# An antibody Fv against Corynebacterium dUTP diphosphatase

The antibody covers a patch of dUTP diphosphatase made up of an exposed loop, the strands and turns around it, and a helix near the N-terminus. All structures and outcomes here come from computational prediction, and none has been tested experimentally.

Target: MQANLPTNYAHARRQGDAGLDLRAAGDTPHHIPAGAIRIIPTEITGEMLNLDPQHVALVCPRSGLAARGITVANSPGIIDAGYTGIIQVIIKNQGYSSFRVTPGDRIAQLLIMPHLGAQYFGDGTGERGTQSLGSSGLE

Starting design: VH: EVKLQESGGGLVQPGGSLKLSCATSGFTFSNSYMYWVRQTPEKRLEWVAYIFFDGGIIYYPDTVKGRFTISRDNAKNTLYLQMSRLKSEDTAMYYCARKPPWSYFDYWGQGTTVTVSS VL: DIVLTQSPSSLSASLGDTITITCHASQNIDDYLSWYQQKPGNIPKLLIYKASNLQTGVPSRFSGSGSGTGFTLTISSLQPEDIATYYCQQTYTDPKTFGGGTKLEIK

The two are predicted to dock like this:
Amino acid sequence: MQANLPTNYAHARRQGDAGLDLRAAGDTPHHIPAGAIRIIPTEITGEMLNLDPQHVALVCPRSGLAARGITVANSPGIIDAGYTGIIQVIIKNQGYSSFRVTPGDRIAQLLIMPHLGAQYFGDGTGERGTQSLGSSGLE
Amino acid sequence: EVKLQESGGGLVQPGGSLKLSCATSGFTFSNSYMYWVRQTPEKRLEWVAYIFFDGGIIYYPDTVKGRFTISRDNAKNTLYLQMSRLKSEDTAMYYCARKPPWSYFDYWGQGTTVTVSS
Amino acid sequence: DIVLTQSPSSLSASLGDTITITCHASQNIDDYLSWYQQKPGNIPKLLIYKASNLQTGVPSRFSGSGSGTGFTLTISSLQPEDIATYYCQQTYTDPKTFGGGTKLEIK
């Protein structure tokens, strides 16, 4: 099983790397003031990942950005199999100055992991699709 | 070879509606950002609509917001622009345009003419 | 909205000349400025992105410079095929906007 990644994503990975760099999508910059949270779309979709039900994708910070106070607020972000929409990253600027995300910047990394959800909790019957970021609510 | 072919332009009266299509080939449509840009008779270029590769994120300028709807069908490699409540100032050549991910290169179609006059 | 003001609106020059076209932004846009060429009867074609980077296949006689609010397109050693209208575009913030164009003619 392999993801259907955009051109050059696989070529950009170094040998032995576990993660796939997620790059900021769009064509305009994102300006993130100190203390602010911004939701930044990436160039990777759940459809491109083509996850099978026994695997989950995790959205994790990059160490270089974390050292500058730039983190993924909900790390690790959970991307379930069946999610087909744009993967978005919730960036928190914990630093003391504003931070700019330029289109194409590597803002997070994606790890794929096996999971035991169905084995322990049973198979779910709900659908996911393109909903993201708070769609499950508190109900 | 990258190809973008607009269609659906024509003459329409003020207040009317028109649906433009842009058929594409020669690239992976489902991972490309798509735009509609128009060129007025005075040769001004104006951005009209922008849609992300999965259709999940869409932007319009205030001049068309509420009147125009961009959409895409990734299974058919086709971009659409539904135009409603057309005004004379909407008269223009309408181009579809593509920007690949992680790139600054634009591809433009040949355009389709929309004329709004009574 | 960010207004881009191009000067001059039209220009006549001789073959072999070096000419400059300017684009002024109504606010800071860092280097998020592109230059397009539209030859008569043709669609617009990207020349320069991020203020100064040549698009693939564009002759090196084209160059761009500037940041913030002031930007310049320079065309050296003018050729007959350079007859066109030139547009700047900003992508710093939505709505994305274009300059009014500069029509270049060769006398």

Numbering is sequential along each chain, rather than following an antibody scheme.

## The loop from target A25 to P29

The first candidate combines heavy-chain F52P and light-chain Y92L. F52 lies against target A25, G26, P41 and I86, while Y92 touches target P29 and hydrogen-bonds to H31. The pair ranks far lower than the start and has no reliable pose. Losing the broad phenyl ring at 52 is a plausible cause, though the effects cannot be separated.

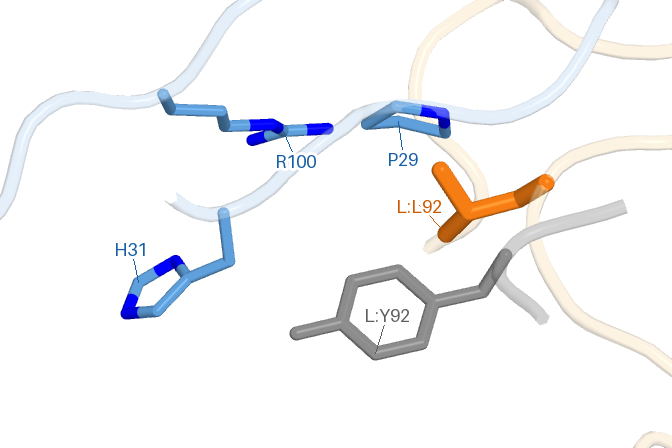
Light-chain Y92L near target P29, H31 and R100, with the old side chain in gray, the new one in orange and target residues in blue. Dashes in these pictures mark polar contacts in a single prediction; the text counts only contacts that most of the models share.

Light-chain Y32D and D94G come next. Y32 rests on target P29 and hydrogen-bonds to T102, whereas D94 only grazes T28. Predicted affinity decreases. The pose is uncertain, so contacts cannot show which mutation is responsible.

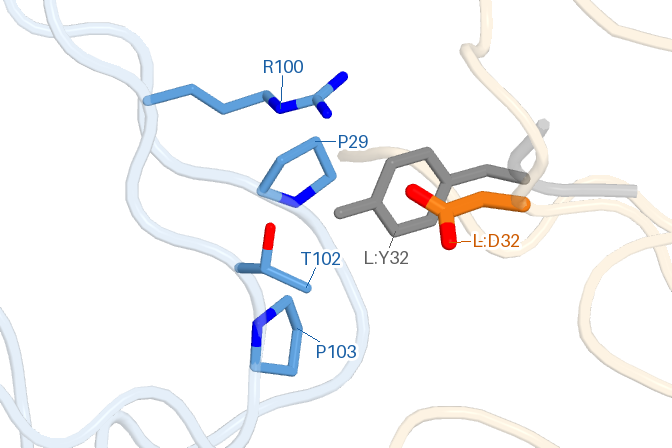
Light-chain Y32D, overlaid on the earlier pose, with target P29, R100, T102 and P103.

Heavy-chain Y35W replaces a tyrosine that hydrogen-bonds to target D27. The modelled interface deteriorates sharply, leaving no dependable pose. The larger indole may not fit beside the loop.

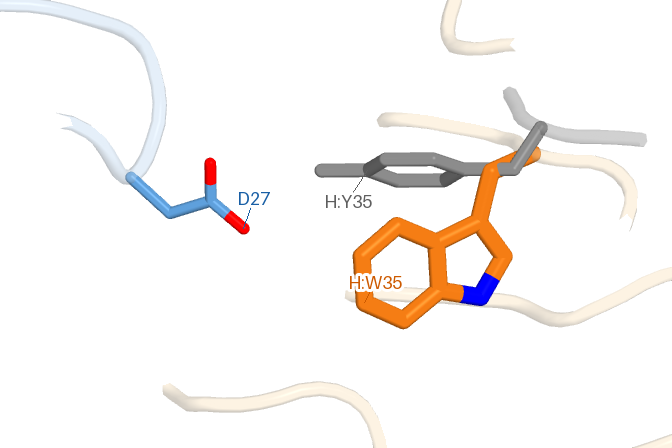
Heavy-chain Y35W beside target D27.

Light-chain Y32S and Y92I together remove the rings flanking target P29, along with their hydrogen bonds to T102 and H31. This candidate outperforms the start in silico and becomes the running best. S32 hydrogen-bonds to target R100, and I92 touches P29. Light-chain D30 now packs against R100, its salt-bridge partner, while heavy-chain N31 and Y33 reach target P6 and E43, respectively. Smaller side chains may let the Fv settle differently, but the credit belongs to the pair.

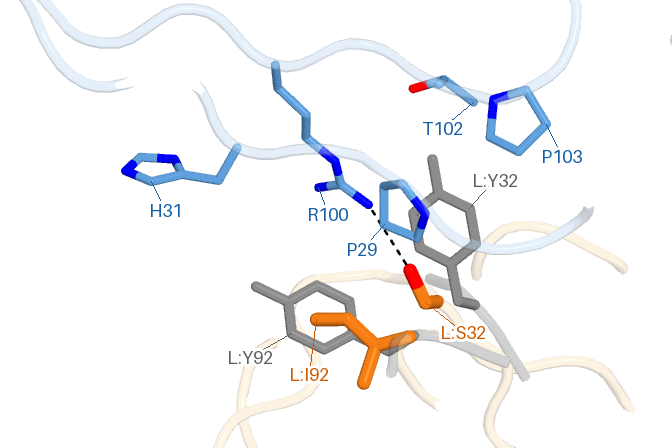
Light-chain Y92I and Y32S with target P29, H31, R100, T102 and P103.

## The heavy chain around target E43

Heavy-chain F53W and P101W introduce two tryptophans. F53 packs against target E43 and M48, and P101, in CDR-H3, brushes P6, N8 and E43. Predicted affinity falls steeply, and the model cannot place the Fv with confidence. Either indole could crowd this area.

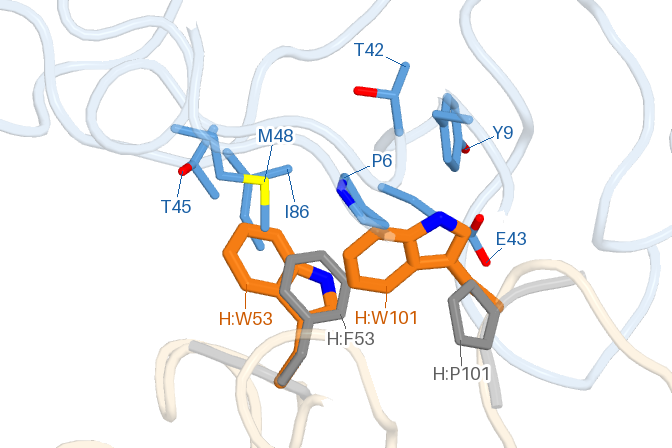
Heavy-chain F53W and P101W, overlaid on the earlier pose, with target P6, Y9, T42, E43, T45, M48 and I86.

Heavy-chain P101Y changes that lightly engaged proline alone. It ranks far lower than the running best, with no settled pose. Like tryptophan, tyrosine may be too large and rigid for the space by target P6 and E43.

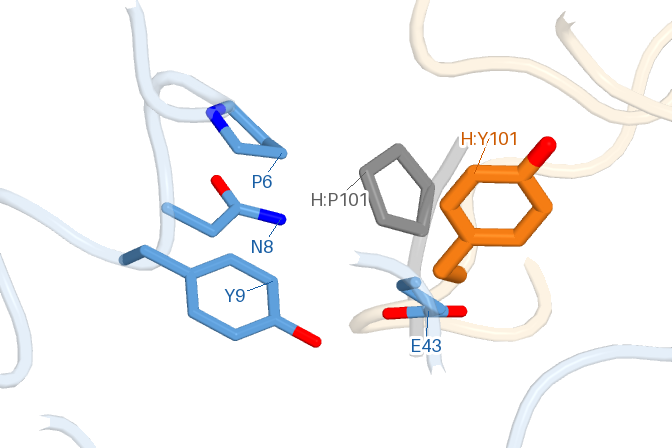
Heavy-chain P101Y, overlaid on the earlier pose, with target P6, N8, Y9 and E43.

Heavy-chain Y33R alters a residue that packs on target A25, G26 and E43 and hydrogen-bonds to both E43 and the G26 backbone. The candidate underperforms by a wide margin in silico, and its pose is unresolved. Arginine could in principle pair with E43, but probably cannot replace a flat ring whose hydroxyl is already well placed.

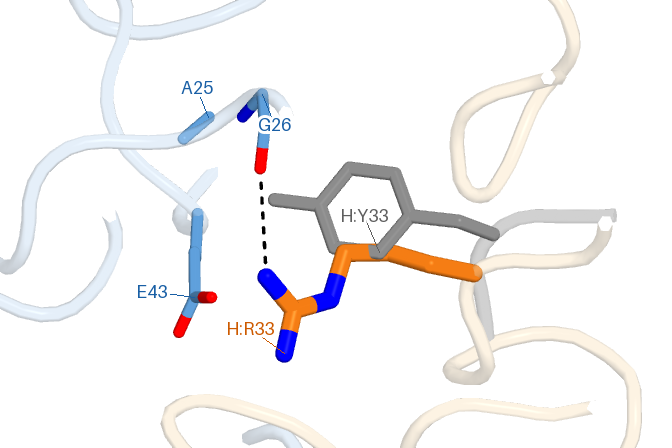
Heavy-chain Y33R with target A25, G26 and E43.

## The light chain beside target R100

Light-chain D30G is paired with T93V. D30 forms the salt bridge to target R100, while T93 makes only glancing contact with T28. Predicted affinity decreases, and no trustworthy pose emerges. The missing charge is the likelier cause, although T93V may contribute.

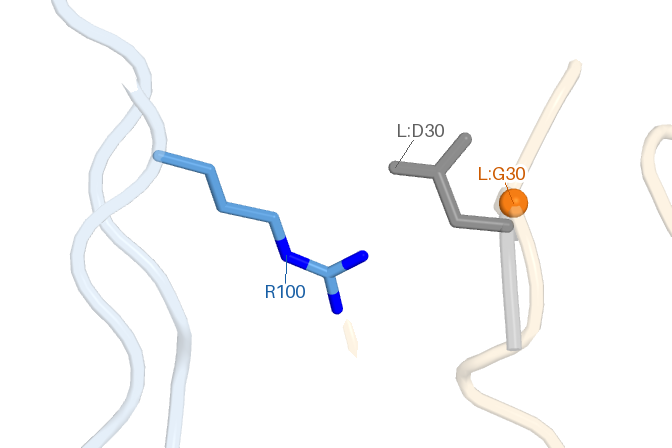
Light-chain D30G beside target R100.

Another candidate carries light-chain S32T and K50T. S32 hydrogen-bonds to target R100, and K50 has no consistent target contact. The modelled interface deteriorates greatly, with the pose left in doubt. Threonine keeps a hydroxyl, so the contacts offer no clear explanation; its extra methyl or an indirect role for K50 could matter.

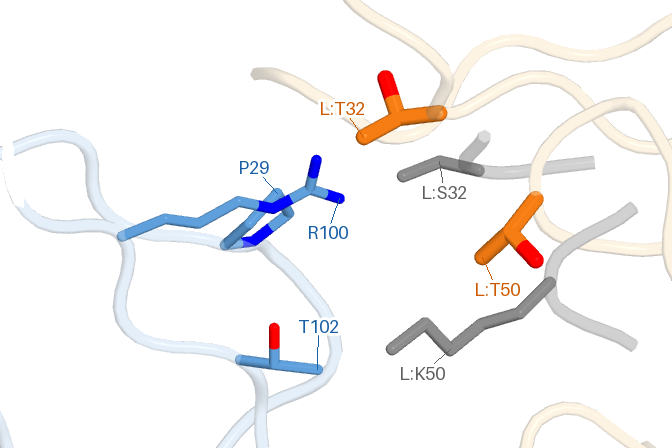
Light-chain S32T and K50T with target P29, R100 and T102.

## CDR-H3 and the neighbouring light-chain loops

Heavy-chain P101L returns to the proline that skims target P6, N8 and E43. Predicted affinity rises substantially, and the mutation joins the running best. L101 packs against P6 and E43, and the backbones of both L101 and heavy-chain W102 hydrogen-bond to target N8. Heavy-chain F53 gains contact with target I86, while heavy-chain I57 loses it and heavy-chain D54 leaves T45. Leucine seems to fill a space that the aromatics overfill. Removing proline also frees a backbone NH, but tyrosine does that too, so side-chain shape probably matters.

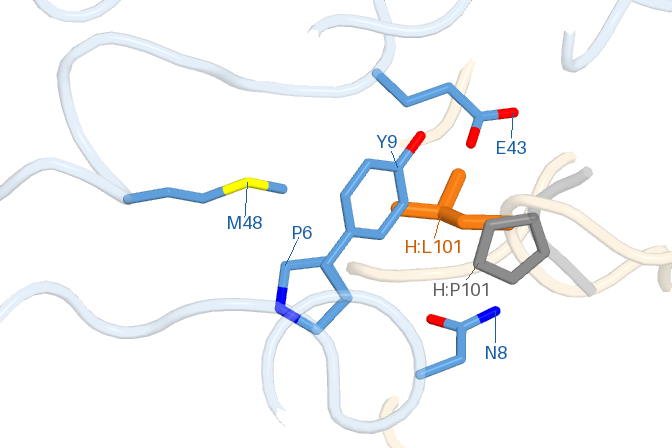
Heavy-chain P101L with target P6, N8, Y9, E43 and M48.

Heavy-chain L101I and light-chain D30N are conservative changes to the leucine against target P6 and E43 and the aspartate paired with R100. Together they rank far lower, without a credible pose. Isoleucine branches closer to the backbone and asparagine is uncharged, and either difference could be responsible.

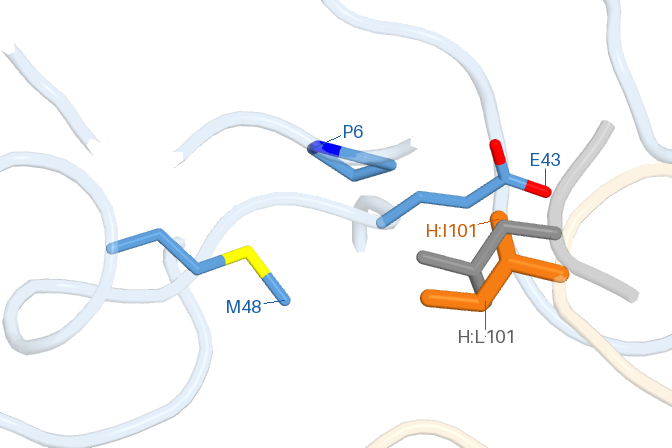
Heavy-chain L101I with target P6, E43 and M48.

Light-chain D30T and T91V change the partner of target R100 and a threonine in faint contact with target D27, T28 and P29. Predicted affinity falls markedly, and the placement is unreliable. Every candidate that neutralizes D30 fares worse, which suggests the salt bridge matters, though each also carries a second mutation.

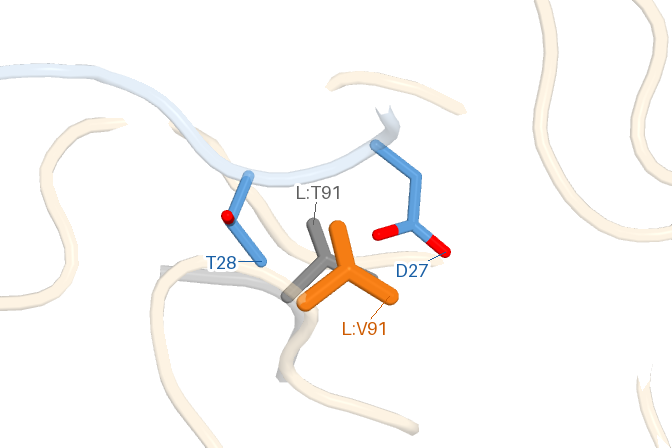
Light-chain T91V, overlaid on the earlier pose, with target D27 and T28.

## CDR-H2 and CDR-L3

Heavy-chain D54L is combined with light-chain D94E. D54 touches target I86, and D94 sits close to the like charge of target D27. This candidate strongly underperforms in silico and yields no firm pose. Leucine might seem a natural partner for I86, but aspartate may support the CDR-H2 turn, or the longer glutamate may increase repulsion from D27.

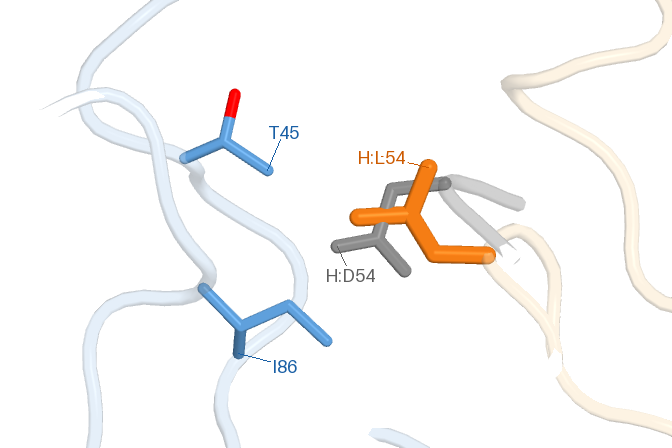
Heavy-chain D54L with target T45 and I86.

Heavy-chain Y50F comes with light-chain I92Y, which restores the original tyrosine. Y50 packs on target D27 and hydrogen-bonds to its backbone, while I92 touches P29. The modelled interface improves, making this the running best. F50 lies against target G26 and D27, and Y92 against H31. Hydrogen bonds from heavy-chain Y35 to D27 and from heavy-chain K99 to the G26 backbone disappear. Better ring packing may outweigh those losses, although neither mutation is tested alone.

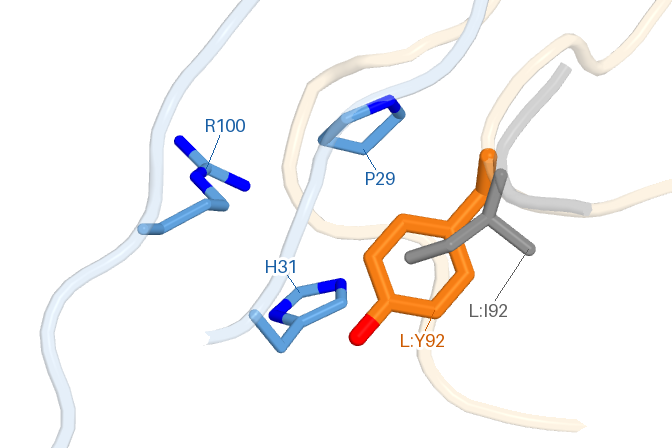
Light-chain I92Y with target P29, H31 and R100.

## The resulting design

The best design overall carries heavy-chain Y50F and P101L and light-chain Y32S. It ranks far higher than the start, and its interface is predicted with confidence.

Final design: VH: EVKLQESGGGLVQPGGSLKLSCATSGFTFSNSYMYWVRQTPEKRLEWVAFIFFDGGIIYYPDTVKGRFTISRDNAKNTLYLQMSRLKSEDTAMYYCARKPLWSYFDYWGQGTTVTVSS VL: DIVLTQSPSSLSASLGDTITITCHASQNIDDSLSWYQQKPGNIPKLLIYKASNLQTGVPSRFSGSGSGTGFTLTISSLQPEDIATYYCQQTYTDPKTFGGGTKLEIK

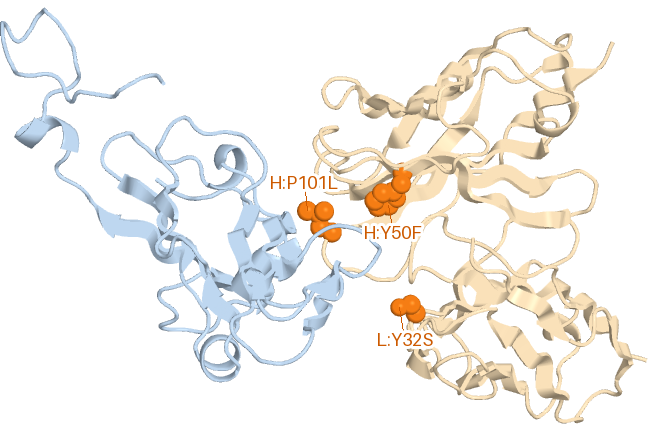
The whole final complex, with the target in pale blue, the binder in pale orange and side chains that differ from the start as orange spheres.

## What the target wants from a binder

The predictions favor aromatic rings over target A25 to D27: tyrosine at heavy-chain 33, where it also hydrogen-bonds, and phenylalanine at heavy-chain 50 and 52. Heavy-chain F53 extends this cover to target E43, T45 and I86. Near the target's N-terminal helix, they favor leucine at heavy-chain 101, with W102 packed alongside and both backbones bonded to target N8.

On the light chain, the favored designs keep complementary charges, with D30 facing target R100 and K96 facing target D27, though K96 is never varied. Serine at 32 and tyrosine at 92 accompany them, on evidence from paired mutations.

Single mutations argue against tryptophan at heavy-chain 35, arginine at heavy-chain 33 and a large aromatic at heavy-chain 101. Paired mutations suggest, less firmly, avoiding proline at heavy-chain 52, isoleucine at heavy-chain 101 and any neutral replacement for light-chain D30.